# Mutating a minibinder against a Kibdelosporangium polyketide cyclase

The target is a polyketide cyclase from Kibdelosporangium, and the starting design is a helical minibinder of 70 residues.

Target sequence: MVTSIVIDAPPDRVWHVLTAFDQYGRWHPTLEIRRGEPVPGSPIQMRIAAGTAAERAAEGTVLEATANHVLSWEGGMPGLLYGHHRFELAEQDGRTHLTNRESFTGSMVAEVMAGGREVLLAEFDAANQALKAYAEA

Starting binder: QRTDKETLDILKELFNFLSYKAAFAMLASLFPDAADDFASIEGNIPPDATDEEVWEKIEKVVKKELKKRN

A model of the two together, with the target as the first chain:
Amino acid sequence: MVTSIVIDAPPDRVWHVLTAFDQYGRWHPTLEIRRGEPVPGSPIQMRIAAGTAAERAAEGTVLEATANHVLSWEGGMPGLLYGHHRFELAEQDGRTHLTNRESFTGSMVAEVMAGGREVLLAEFDAANQALKAYAEA
Amino acid sequence: QRTDKETLDILKELFNFLSYKAAFAMLASLFPDAADDFASIEGNIPPDATDEEVWEKIEKVVKKELKKRN
């Protein structure tokens, strides 16, 4: 899955927002990161639907953290539904072109995507819009 | 080949991981004859319902659908 957005802020501002893991709850519609550092190999502890009755725990590992360019992590349910999430930043005339992508592996990927692809894409687009609003403020 | 119990266990893990919208979309795709039942559950979740209470309603529908396939 791949989504993109142009953010009217320089890449170093967007990078600081993306790597301030303890601040995700201030902007991200559904995600908090409760533990982790933006450093390859760092474990991360995530909460999906944080602060609601439907809150879900998820574990992951940071894969890549190249300043102002790429942040990626992996996580989920190994063998069943396991994601590789990648944010890519590119400068566009003092603005940031963000590419937000995720690929999945596991035995249930086809089943989840057959019904849920458009819902997941809409959730990615909402997160991109929230990042844009927060980074531009 | 998965048993009904194994299928239910897998679907419960996915339900506990996915957002409600994604989970109900998956279930409706997997069990199209029960899509109206899943839509009714999703549309009538009480404000204070726990994930386990929601899953119990889902589980009844899934068990019924799995029996039809056997």

Every structure and binding outcome here is an in silico prediction, not a measurement.

The binder's first helix lays I10, E13, L14 and F17 against a largely hydrophobic target patch of G76, M77, L80, L81, M108 and V112. Binder L18 and M26 also meet target V112, and L30 meets target E111. Target R56 hydrogen-bonds to the backbone of binder F15, N16 and L18 and forms a salt bridge with D51, while binder Y20 lies against target A54 and R56. Binder R2 and S19 hydrogen-bond to target S107 and E123, respectively.

Each mutant is compared with the parent sequence, the best design so far. Mutated positions always belong to the binder.

## Mutant 1

According to the structural model, M to F at position 26 leaves binding essentially unaffected. In the second helix, methionine reaches only target V112, while the broader ring also covers M108 and E111. Binder D51 gains target A54, but L30 loses E111, so the changes may offset each other. The parent sequence stays.

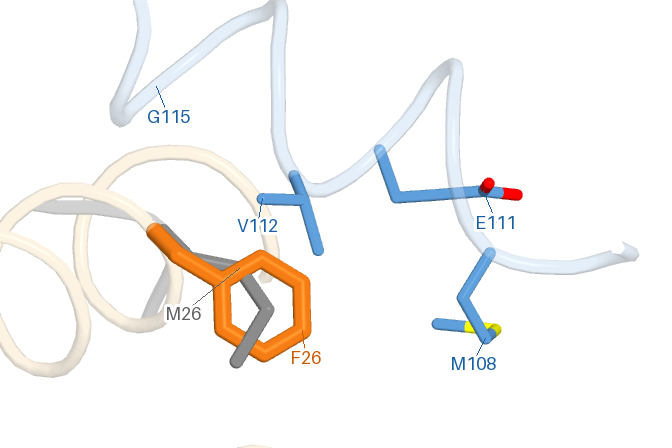
M to F at position 26 beside target M108, E111, V112 and G115, with the old side chain gray, the new one orange and target residues blue. The close-ups each come from a single predicted structure, whose polar contacts are dashed; the text goes by what most predictions agree on, which may be fewer bonds.

## Mutant 2

If the binder undergoes L to Y at position 14, S to Y at 19 and M to F at 26, its complex is predicted to form far less readily. No reliable pose emerges. L14 normally nestles among target L80, L81, M108 and V112, and S19 bonds to target E123. Tyrosine could crowd either site, and since F26 alone is tolerated, the tyrosines are the likelier cause.

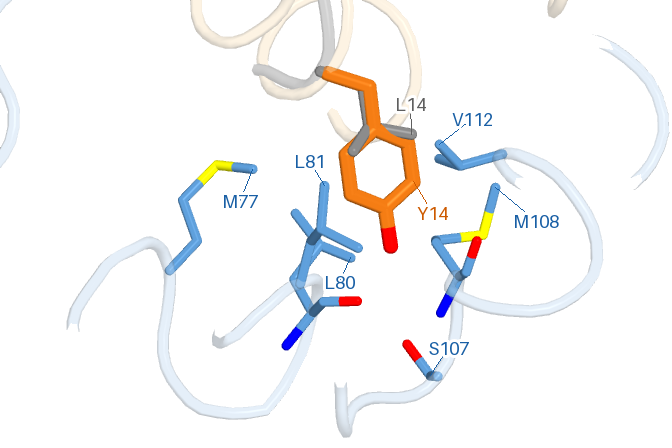
L to Y at position 14, overlaid on the parent's pose near target L80, L81, M108 and V112.

## Mutant 3

What is modeled here is L to A at position 66, and it appears to impair binding. Neither residue in this fourth-helix position makes lasting target contact, so the interface offers no explanation. The smaller side chain may loosen the binder's own packing.

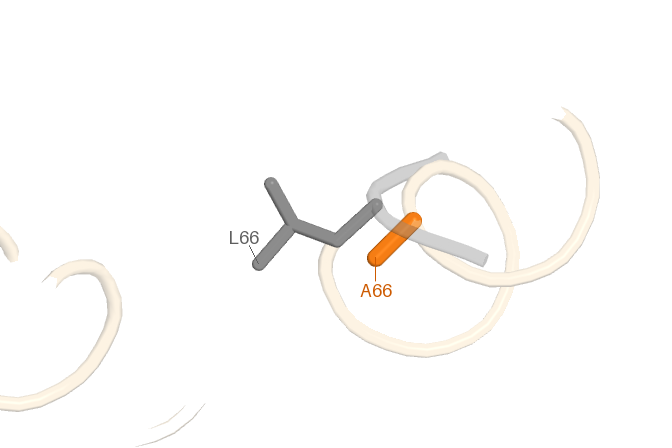
L to A at position 66, with no target residue close enough to draw.

## Mutant 4

Here is what F to Y at position 17 does in the model: it raises affinity. Both rings sit against target G76, M77 and L81, so the contacts do not explain the gain. Tyrosine preserves the aromatic surface and adds a hydroxyl. This mutant becomes the parent sequence.

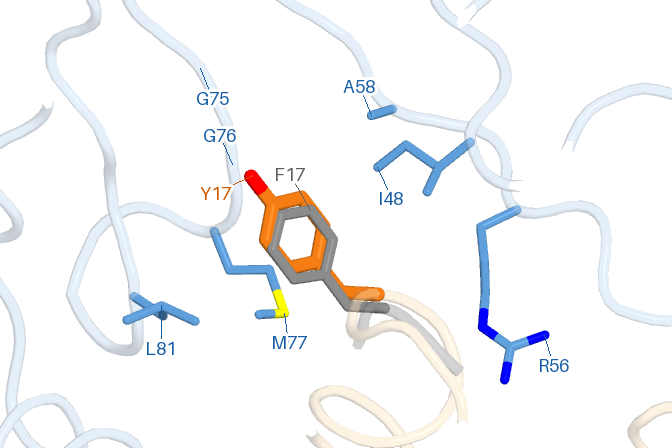
F to Y at position 17, with target G76, M77 and L81 among its neighbors.

## Mutant 5

Within the new parent, changing M to F at position 26 does not appreciably alter predicted affinity. The ring again extends from target V112 to M108 and E111, while binder L30 again loses E111. The mutation is not kept.

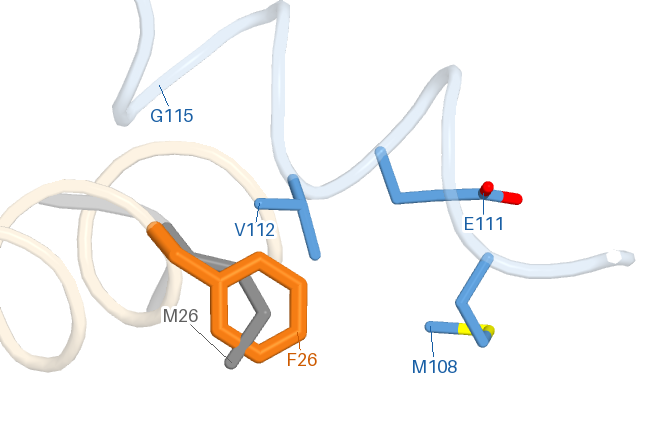
M to F at position 26 near target M108, E111 and V112.

## Mutant 6

According to the structural model, G to A at position 43 leaves binding about the same. Alanine generally suits a helix better than glycine, but neither engages the target from this third-helix site. The parent is unchanged.

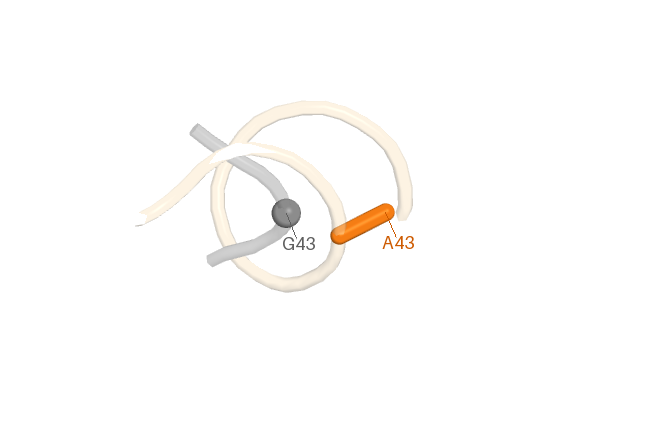
G to A at position 43, with no target residue in range.

## Mutant 7

If the binder undergoes L to G at position 18, the complex is expected to form far less readily, and the model cannot place it with confidence. This loop leucine rests against target V112 while its backbone bonds to target R56. Glycine removes the hydrophobic side chain and probably makes that backbone too flexible.

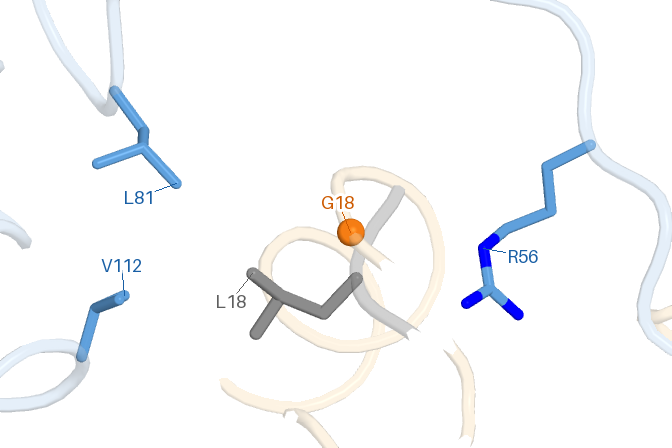
L to G at position 18 near target R56, L81 and V112.

## Mutant 8

This model combines N to D at position 16, M to F at 26 and D to P at 51, and binding appears enhanced. Residue 16 only grazes target R56 before and after, though its new negative charge may suit the arginine. F26 again covers target M108, E111 and V112 as binder L30 loses E111. In the fourth helix, P51 trades the salt bridge for close contact with target A54 and R56.

Because F26 alone is neutral, the gain presumably involves D16, P51 or the combination. All three carry forward into the parent sequence.

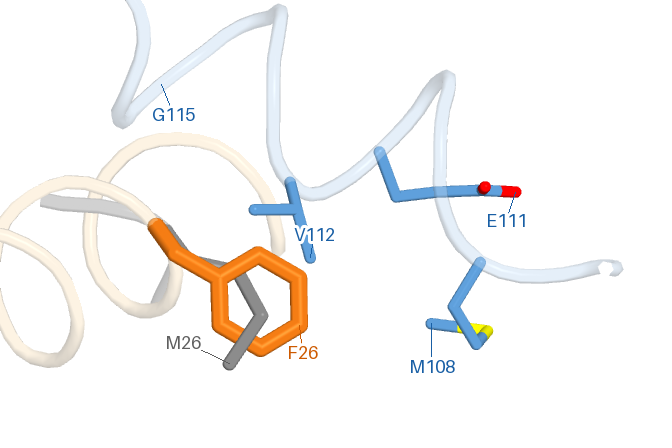
M to F at position 26 beside target M108, E111 and V112.

## Mutant 9

Together, F to H at position 15, K to P at 21 and S to N at 29 sharply lower predicted affinity. Residue 15 loses its backbone bond to target R56 and now only brushes it. Residue 21 remains at the fringe of target V119 and E123, while N29 sits more firmly against target A114 and G115 than serine does. The lost bond, or proline distorting the second helix, could be responsible.

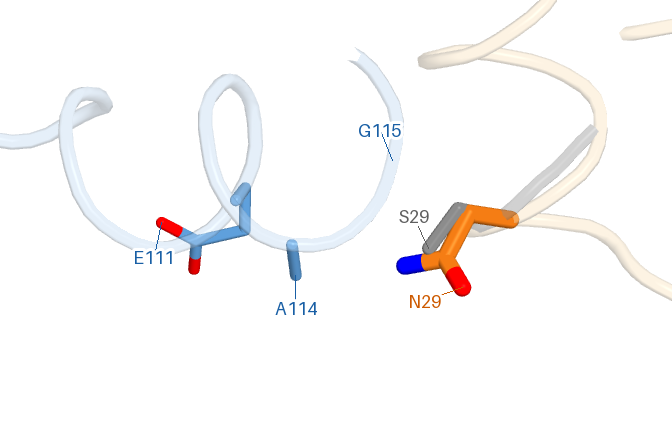
S to N at position 29 near target E111, A114 and G115.

## Mutant 10

Within the binder, E to K at position 56 barely alters computed affinity. Neither side chain holds a target contact from this fourth-helix site, which may be why the charge reversal is tolerated. The parent stays.

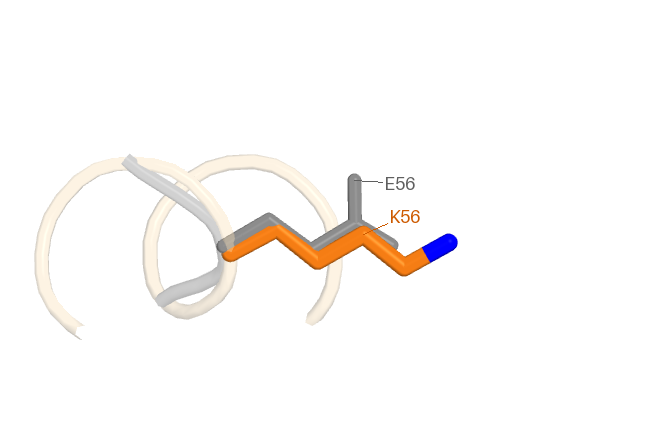
E to K at position 56, with no target residue nearby.

## Mutant 11

According to the structural model, L to M at position 14, A to Q at 25 and A to G at 49 greatly decrease binding. No dependable pose remains. Methionine may fit target M77, L81, M108 and V112 less snugly than branched leucine. Glutamine adds bulk where A25 skims target G115, G116 and V119, and glycine may loosen the loop near target A53. These effects cannot be separated.

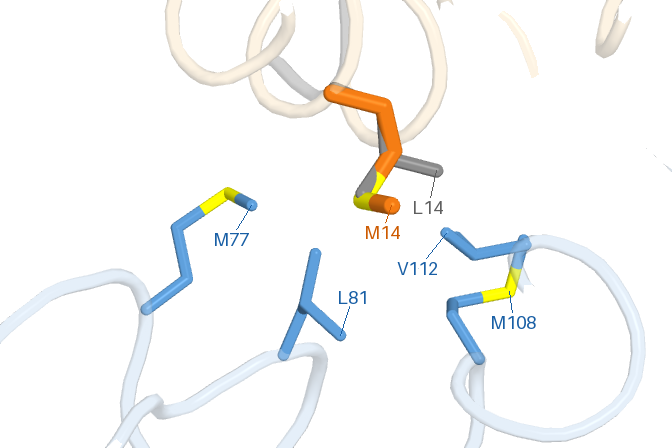
L to M at position 14 among target M77, L81, M108 and V112.

## Mutant 12

With F to A at position 15, F to R at 26 and A to F at 49, the complex is predicted to form much less readily. Its pose becomes uncertain. Losing the F15 ring might unsettle the backbone that bonds to target R56. Arginine brings charge toward hydrophobic target M108 and V112, and F49 adds bulk near target A53. Any of these could contribute.

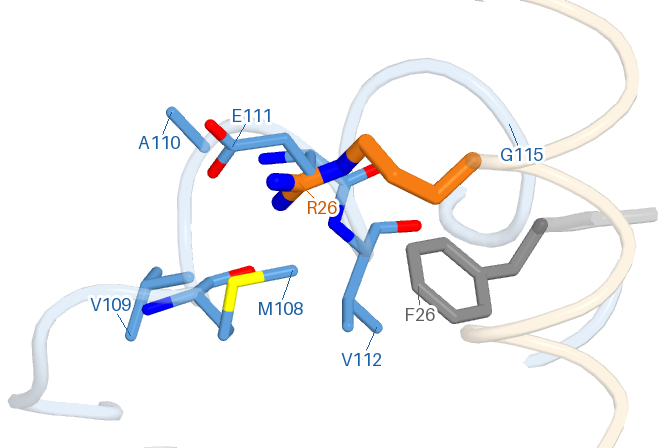
F to R at position 26, overlaid on the parent's pose near target M108, E111 and V112.

## Mutant 13

Modeled next is F to Y at position 31, which appears to leave binding unaffected. Neither ring in this loop has a persistent target partner, so the hydroxyl seems to add little. It is not kept.

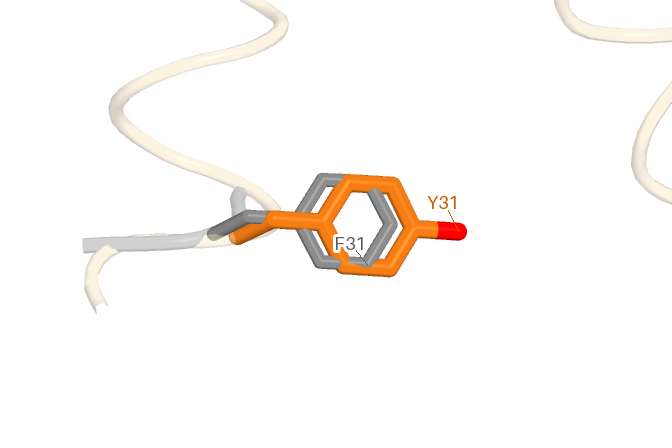
F to Y at position 31, with no target residue close enough to show.

## Mutant 14

Here is what Y to F at position 17 does: it keeps predicted affinity about the same. Contacts with target G76, M77 and L81 persist. This reversal tempers mutant 4, since the hydroxyl shows no clear advantage in the present background. The parent retains Y17.

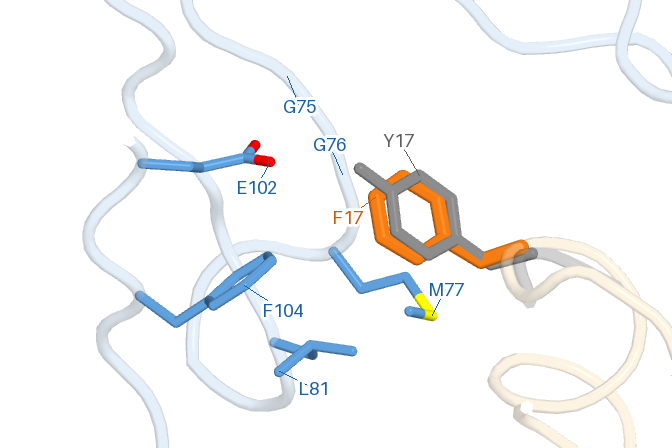
Y to F at position 17 near target G76, M77 and L81.

## Mutant 15

Within the binder, D to P at position 16, Y to F at 20 and A to L at 22 decrease modeled affinity. Residue 16 still only grazes target R56. Residue 20 keeps target A54 but exchanges R56 for A53, and residue 22 shifts from target L120 to G116.

Binder E13 gains target M77 and L80, but L14 loses target M77 and V112, and R2 loses its bond to target S107. This suggests the binder has shifted, perhaps through proline in the first helix or bulk at 22.

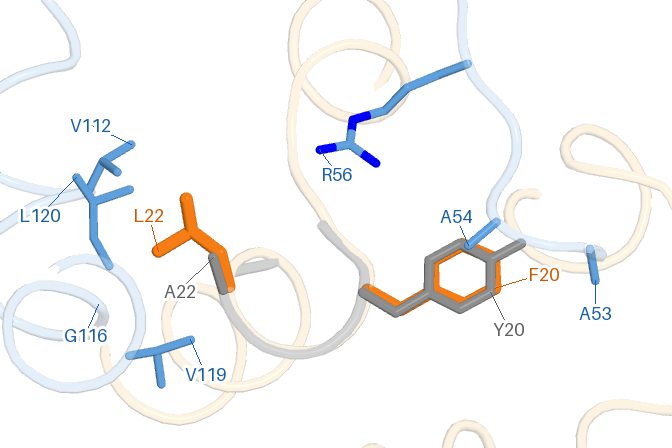
A to L at position 22 and Y to F at 20, near target A53, A54, R56, G116 and L120.

## Mutant 16

According to the structural model, F to M at position 26, S to E at 29 and L to F at 30 strongly decrease binding. M26 retains only target V112, while E29 presses closer to target A114 and G115, and F30 to target E111. Methionine and phenylalanine at 26 perform alike in earlier mutants, so crowding at 29 and 30, or repulsion between binder E29 and target E111, seems more plausible.

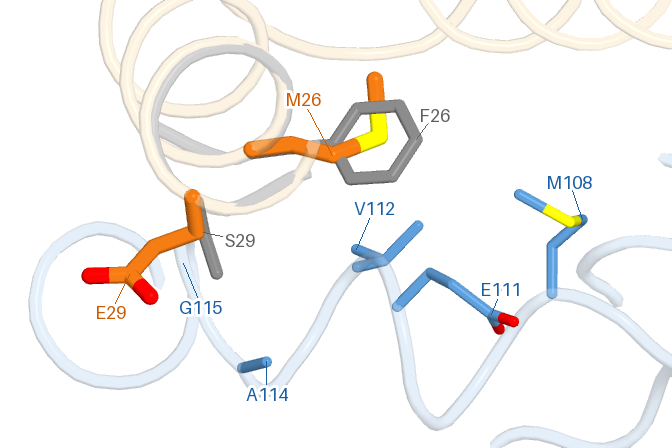
F to M at position 26 and S to E at 29, near target M108, E111, V112, A114 and G115.

## What this target wants

The best design is mutant 8, predicted to bind far better than the start, with a confidently modeled interface. It carries N to D at position 16, F to Y at 17, M to F at 26 and D to P at 51.

Final binder: QRTDKETLDILKELFDYLSYKAAFAFLASLFPDAADDFASIEGNIPPDATPEEVWEKIEKVVKKELKKRN

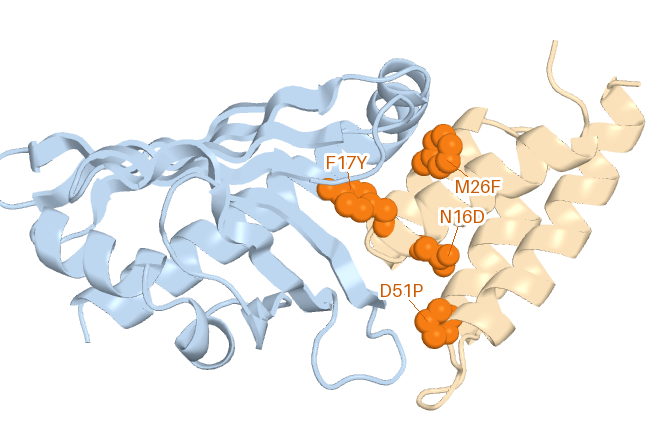
The final complex, with the target pale blue, the binder pale orange and side chains that differ from the start as orange spheres.

The predictions favor hydrophobic binder residues over target M77, L80, L81, M108 and V112: isoleucine at 10, leucine at 14 and 18, either aromatic ring tested at 17, and phenylalanine or methionine at 26. The evidence for L18 comes from a single mutation, whereas L14 is replaced only alongside other residues.

Around target R56, the favored arrangement keeps backbone bonds from binder F15 and L18, with Y20 and P51 alongside and D16 nearby. A salt bridge from position 51 appears dispensable. Binder R2 and S19 supply hydrogen bonds to target S107 and E123, and small A22 fits against target L120.

The predictions disfavor glycine at 18 and trimming L66, even though it lies outside the interface. More tentatively, because these changes come in groups, they discourage replacing L14 or F15, proline at 16 or 21, arginine at 26, and larger side chains at 19, 22, 25, 29 and 30.